Antibody variants against an Enterococcus DUF3343 domain-containing protein

The surface this antibody Fv covers on its target, a DUF3343 domain-containing protein from Enterococcus, spans several strands and the loops and helices beside them. It mixes charged side chains, nonpolar ones and exposed backbone.

Target sequence: MQTYGVALFYSTREAMKAEEIAKEAQLAVRIIPTPEKIHASCGFSLKYPLKEEEALMSLLTAAEIASEGFYHAAQEGLKTNYILVQKG

Starting design: VH: EVQLVQSGAEVKKPGASVKVSCKASGYTLDDNDMHWVRQAPGQGLEWIGYIDPGTGSTTYRRKFQGRVTMTADTSTSTVYMELSSLRSEDTAVYYCARAEDFSYAADYWGQGTLVTVSS VL: DVQVTQSPSSLSASVGDRVTITCRSSQSLLRPSGDNELSWYLHKPGKAPQLLIYEASKRASGVPDRFSGSGSGTDFTLTISSLQPEDFATYYCQQFYNYRWTFGQGTKVEIK

A model of the two together, with the target as the first chain:
Amino acid sequence: MQTYGVALFYSTREAMKAEEIAKEAQLAVRIIPTPEKIHASCGFSLKYPLKEEEALMSLLTAAEIASEGFYHAAQEGLKTNYILVQKG
Amino acid sequence: EVQLVQSGAEVKKPGASVKVSCKASGYTLDDNDMHWVRQAPGQGLEWIGYIDPGTGSTTYRRKFQGRVTMTADTSTSTVYMELSSLRSEDTAVYYCARAEDFSYAADYWGQGTLVTVSS
Amino acid sequence: DVQVTQSPSSLSASVGDRVTITCRSSQSLLRPSGDNELSWYLHKPGKAPQLLIYEASKRASGVPDRFSGSGSGTDFTLTISSLQPEDFATYYCQQFYNYRWTFGQGTKVEIK
Repeated sequence: MQTYGVALFYSTREAMKAEEIAKEAQLAVRIIPTPEKIHASCGFSLKYPLKEEEALMSLLTAAEIASEGFYHAAQEGLKTNYILVQKG
Repeated sequence: EVQLVQSGAEVKKPGASVKVSCKASGYTLDDNDMHWVRQAPGQGLEWIGYIDPGTGSTTYRRKFQGRVTMTADTSTSTVYMELSSLRSEDTAVYYCARAEDFSYAADYWGQGTLVTVSS
Repeated sequence: DVQVTQSPSSLSASVGDRVTITCRSSQSLLRPSGDNELSWYLHKPGKAPQLLIYEASKRASGVPDRFSGSGSGTDFTLTISSLQPEDFATYYCQQFYNYRWTFGQGTKVEIK
């Protein structure tokens, strides 16, 4: 079973900018298609390790990049469950 | 049951190019970065770079920039590494290596492909 | 560019010996999360490398508990508490920094 975070954004431009600044800050992130089970404004999201969540949230706030929300994912095989942990 | 199966050994002349394939099974290719690492005779492991198969984005070690091209074909679950302008010092075993979720380390490796560059 | 240096380059040991191998990075590998992204691999001729330790100190699945990793920041150690016949191999540390990998030069562990 794998667990990770999913950060949502209001637009593709914001998602890409978030990835850029996260990588510059040495945070591990990965652009993914927004999971179908999550209703979001934008088709792309950031996957991140949960242990970096506080650092990622702080970075996005400092850069004035509005997130649409944060989910925790638990993946086992082909099944993934998502829990909303913070609204944007 | 993750497996990475590489193409067979190659013999090339200096100045030629080689394209090594790595076919993945047991997971969805797009979920993980694929790295390439080589080992020349009598030498240690040397990182070449990686590709994100989902986006096509690549990062190469500076030494190989301009000579290496990595591509992915998600429909066949295969990644490729092409190295051009071959020299004798490019003789090595080339490995593909699947990175865990965030590219920190390789959790699975291909069996290796020997590339020999000789006149 | 981050560089990684292993020590020693080779060593001779007997079955049952305690073996230590060190790895030093030119840059701190301590991430904002508090983890250190330094990994250790075992490599035998004719076989693919095998992951032993990740995040400086965590054993990969199926790796015996005689293998342990320690260290933080720039200095890391792999310890084999009681060397077994199958442990004669070359060991590599590998660091992750800014989406790039760097391997140490390797430490060959040979039978005495």

Nothing here is measured in a laboratory: structures and outcomes alike are computed predictions. Each round ranks a variant against the parent, the best design so far. Binder residues carry the prefix VH or VL, and all others belong to the target. Numbering is sequential along each chain and follows no antibody scheme.

Round 1 makes VL N98V and VL Y99F in CDR-L3. The asparagine hydrogen-bonds to Q26, while the tyrosine rests on K23 and hydrogen-bonds to the backbone of L27 and V29. Should this variant bind worse than the parent? No, predicted binding is about the same, and the parent stays. The phenylalanine still meets K23, but both positions lose their hydrogen bonds. Shifts elsewhere may compensate, including a new bond from VH Y104 to the V29 backbone.

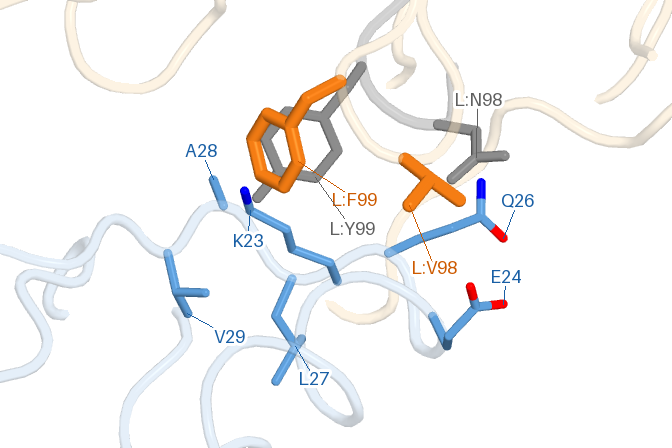
VL N98V and VL Y99F near K23, Q26, L27 and V29, with old side chains gray, new ones orange and target residues blue. Only one of the repeated predictions is pictured each time, with dashes for its possible hydrogen bonds; only those that persist from model to model count as bonds in the text.

Round 2 pairs VL R31Y with VL Y99R. The parent's arginine forms a salt bridge with E52 and bonds to the Q26 backbone, and its tyrosine contacts K23, L27 and V29. How does the favourability of binding change? It is predicted to go down. The variant cannot be placed reliably on the target, so the loss cannot be traced to either substitution.

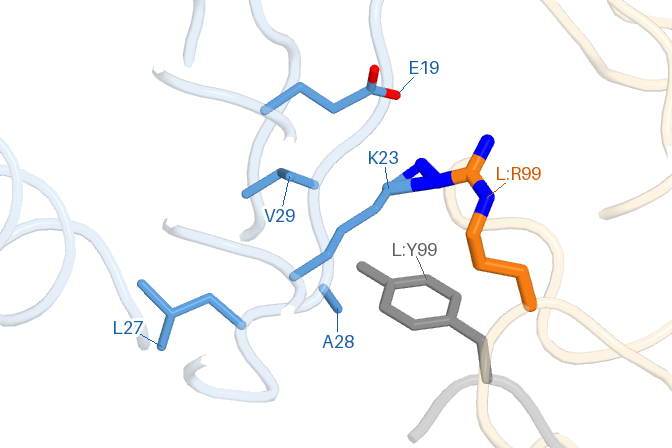
VL Y99R near target K23, L27 and V29.

Round 3 brings VH D31W and VH D52W. Both aspartates engage R30, the first through a backbone hydrogen bond and the second through a salt bridge. Would the pair be expected to raise or lower binding? Lower it, most likely. The modelled complex is too uncertain to interpret, though lost charge pairing and added bulk around R30 are plausible causes.

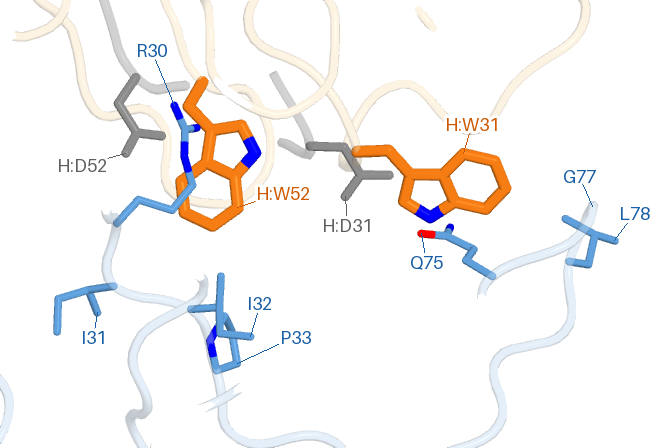
VH D31W and VH D52W near target R30, I31, I32 and P33.

Round 4 combines VH N32L, at an asparagine that only grazes R30, with VL Y99F, at the tyrosine contacting K23, L27 and V29. Is this likely to strengthen binding? No, it is predicted to weaken it, and no dependable arrangement emerges. Because VL Y99F is tolerated in round 1, suspicion falls on VH N32L, although neither is tested alone.

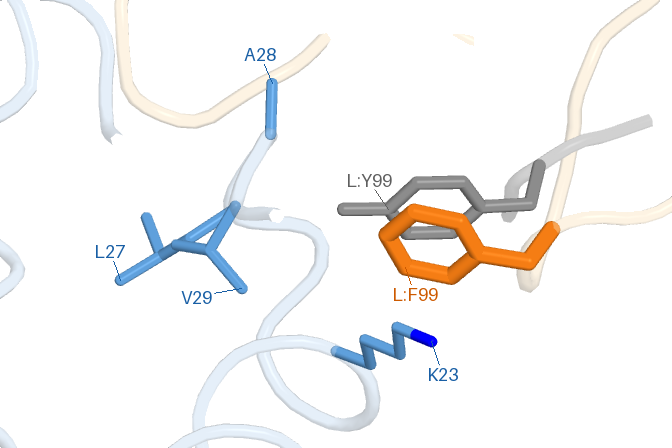
VL Y99F near target K23, L27, A28 and V29.

Round 5 makes VH D52T and VH F102Y. The aspartate pairs with R30, and the phenylalanine, in CDR-H3, lies against A28, K47, Y48 and P49. What happens to recognition of the target? It suffers in the prediction. The new contacts are uncertain, so the cost could come from the missing charge, the added hydroxyl or both.

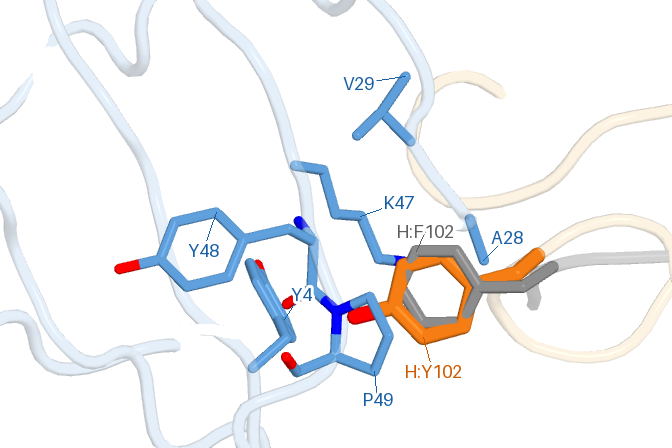
VH F102Y near target Y4, A28, K47, Y48 and P49.

Round 6 tests VH F102K alone, replacing that same ring against A28, K47, Y48 and P49. Should this variant bind worse than the parent? Yes, it is expected to, and the starting design remains the parent. No trustworthy structure shows why, but a lysine plausibly loses the ring's packing while bringing positive charge toward K47.

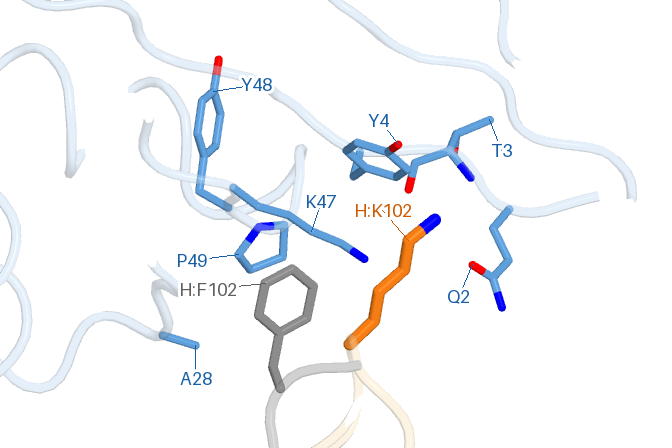
VH F102K laid onto the parent's pose, near target Y4, A28, K47, Y48 and P49.

Round 7 introduces VH G54V in CDR-H2, where the glycine has no consistent contact with the target. How is the favourability of binding affected? It rises greatly in the prediction, and this variant becomes the parent. The valine nestles against I32, P33 and F44, and neighbouring VH T55 now reaches I31. Covering this hydrophobic patch probably outweighs the losses elsewhere, which include a salt bridge from VL E55 to K51.

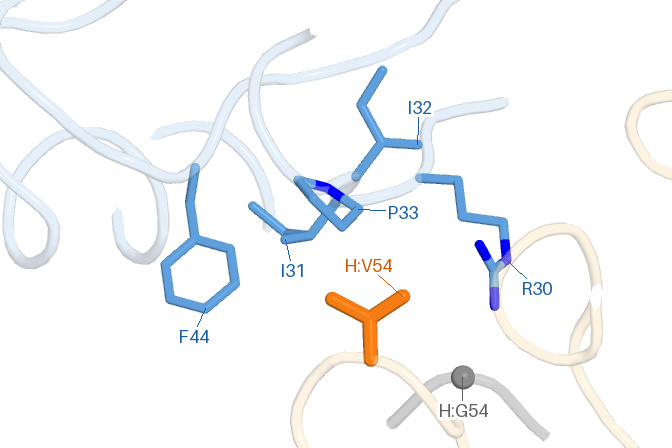
VH G54V near target I31, I32, P33 and F44.

Round 8 makes VH D30T and VL P32V. The aspartate has a backbone hydrogen bond to R30, and the proline, in CDR-L1, sits against Q26 and L27. Would these be expected to raise or lower binding? Raise it, most likely, and both are carried forward. The threonine keeps the backbone bond, while the valine packs against E52. A better fit along that helix may help, but the two effects cannot be separated.

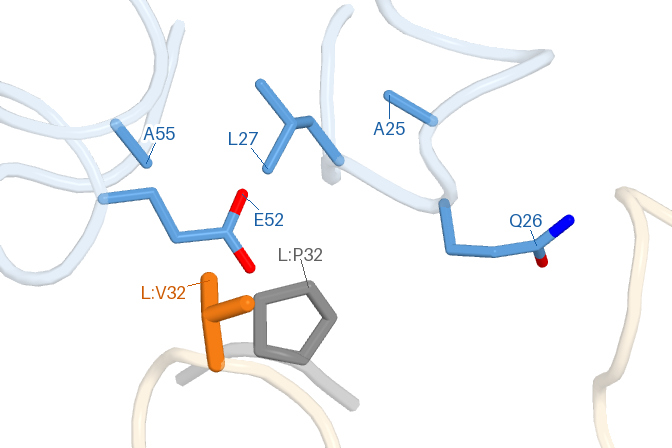
VL P32V near target Q26, L27, E52 and A55.

Round 9 tries VH V54D, where the valine now touches I31, I32, P33 and F44. Is it likely to strengthen binding? No, predicted binding is far weaker. The aspartate gains a salt bridge with R30 but keeps only P33 among its packing partners. An extra charge pair apparently cannot repay the loss of nonpolar cover on this patch.

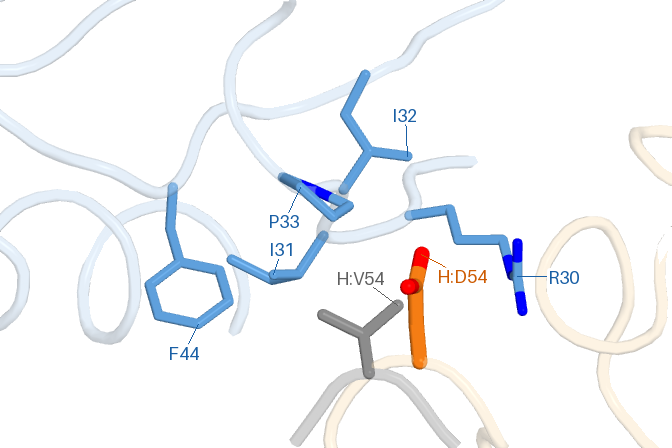
VH V54D near target R30, I31, I32, P33 and F44.

Round 10 makes VL R31Q. The arginine pairs with E52, bonds to the Q26 backbone and lies along L27 and A28. How does recognition of the target respond? It is predicted to suffer badly. The glutamine merely brushes Q26, which suggests that a shorter, neutral side chain lacks the reach and charge this site favors.

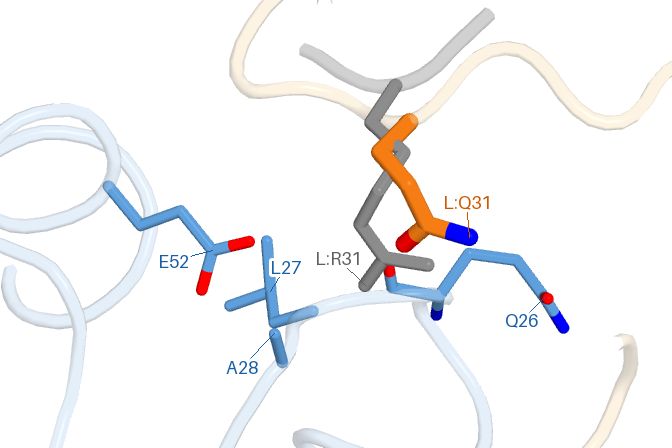
VL R31Q near target Q26, L27, A28 and E52.

Round 11 alters CDR-H3 with VH F102S and VH Y104R. The phenylalanine contacts Y4, K47, Y48 and P49, and the tyrosine covers A28 and bonds to the V29 backbone. Should the variant bind worse than the parent? Yes, far worse by prediction. The serine only skims A28, and the arginine keeps the V29 bond but sits near positively charged R30. Lost aromatic packing and repulsion may both contribute.

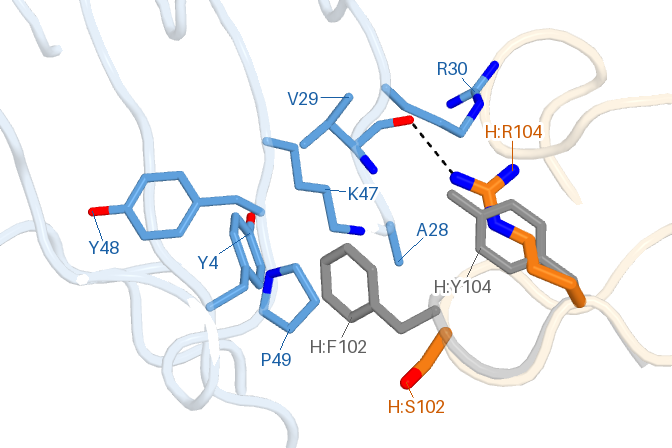
VH F102S and VH Y104R near target Y4, A28, V29, R30 and P49.

Round 12 joins VH D52Q with VL D35W. The first aspartate pairs with R30 while lying near negatively charged E19, and the second pairs with K51. What happens to the favourability of binding? It is computed to fall steeply. The glutamine hydrogen-bonds to E19 and the tryptophan leans on P49 and K51, but these seem poor replacements for the salt bridges. Each substitution's share is unknown.

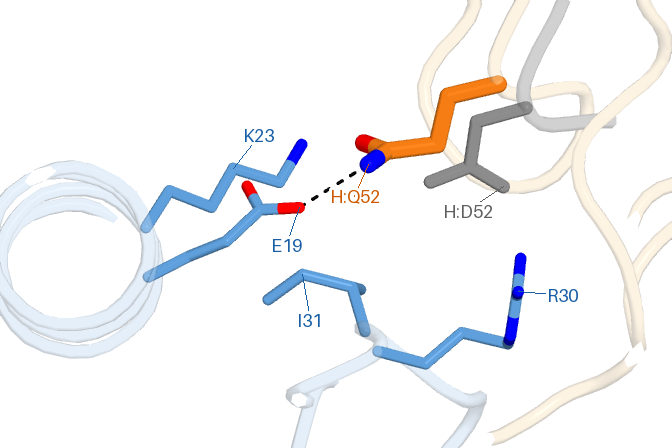
VH D52Q near target E19, K23, R30 and I31.

Round 13 makes VH V54A and VL R31Y, replacing the valine on I31, I32, P33 and F44 and the arginine paired with E52. Would this be expected to raise or lower binding? Lower it, and by a wide margin. The variant has no reliable placement, though rounds 7 and 10 suggest that shrinking the valine and removing the arginine could each be costly.

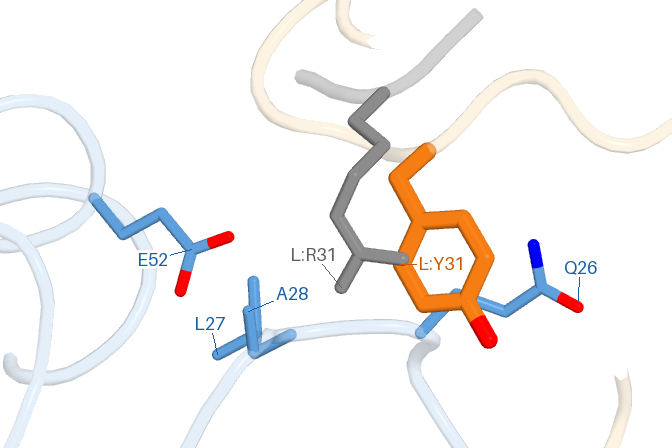
VL R31Y near target Q26, L27, A28 and E52.

Round 14 combines VH V54F with VL E37F. The valine covers the same hydrophobic patch, and the glutamate makes no lasting target contact. Is the pair likely to strengthen binding? Yes, predicted binding improves, and this variant becomes the parent. VH F54 retains I31, I32, P33 and F44, VL F37 meets Q26, and VL V32 extends to A55. VL R31 loses its Q26 bond but keeps E52. Either ring could be improving the fit.

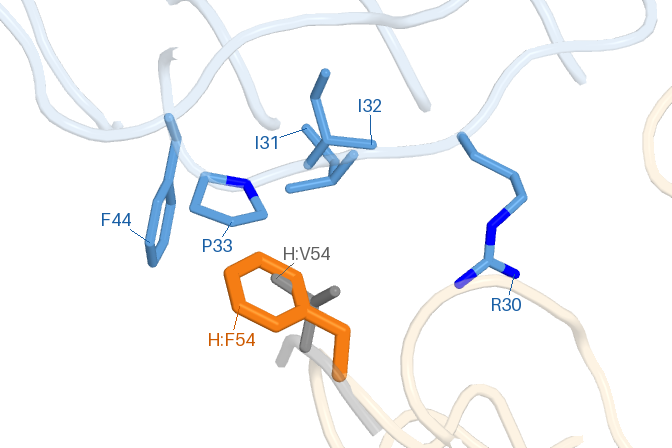
VH V54F near target I31, I32, P33 and F44.

Round 15 makes VH T55M and VH F102I. The threonine touches I31, and the phenylalanine rests on Y4, K47, Y48 and P49. What is the effect on recognition? It is predicted to suffer, so the parent stays. The methionine adds M16 and F44, while the isoleucine holds only P49. Losing the ring may outweigh the added packing, though neither substitution is isolated.

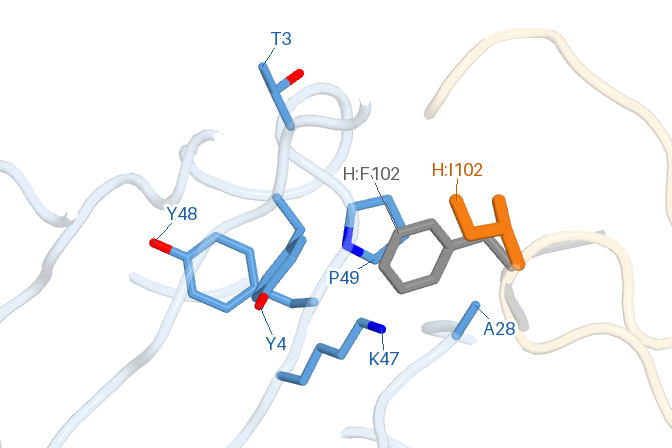
VH F102I near target Y4, K47, Y48 and P49.

The best design overall is the round 14 variant, whose predicted binding ranks far above the start. It differs from the start by VH D30T, VH G54F, VL P32V and VL E37F.

Final design: VH: EVQLVQSGAEVKKPGASVKVSCKASGYTLTDNDMHWVRQAPGQGLEWIGYIDPFTGSTTYRRKFQGRVTMTADTSTSTVYMELSSLRSEDTAVYYCARAEDFSYAADYWGQGTLVTVSS VL: DVQVTQSPSSLSASVGDRVTITCRSSQSLLRVSGDNFLSWYLHKPGKAPQLLIYEASKRASGVPDRFSGSGSGTDFTLTISSLQPEDFATYYCQQFYNYRWTFGQGTKVEIK

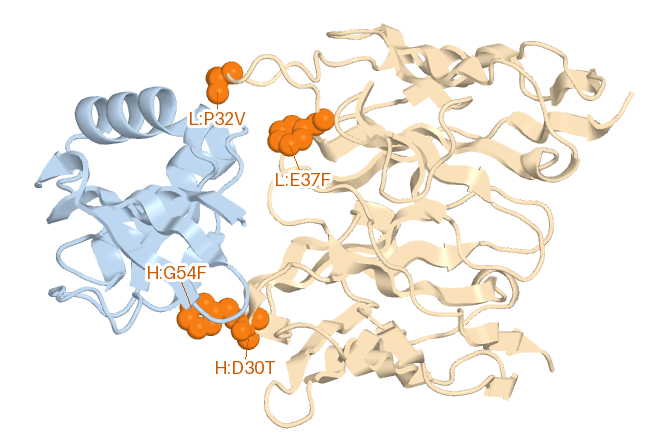
The whole final complex, with the target pale blue, the binder pale orange and side chains that differ from the start as orange spheres.

The predictions favor a binder that covers the target's nonpolar patches and matches the charges around them. The clearest preferences, backed by single substitutions, are a hydrophobic side chain at VH 54 against I31, I32, P33 and F44, and arginine at VL 31 facing E52. Valine serves at VH 54, as does phenylalanine alongside VL F37. Phenylalanine is also favored at VH 102, against Y4, K47, Y48 and P49, since every variant replacing it ranks lower.

Paired substitutions give less direct support for aspartates at VH 52 and VL 35, opposite R30 and K51, for tyrosine at VH 104, and for VH T30 together with VL V32. VL 98 and VL 99 tolerate valine and phenylalanine as a pair. The predictions argue against leaving the VH 54 patch bare, putting aspartate there or lysine at VH 102, and trading away the salt bridges of VL R31, VH D52 and VL D35 for neutral contacts.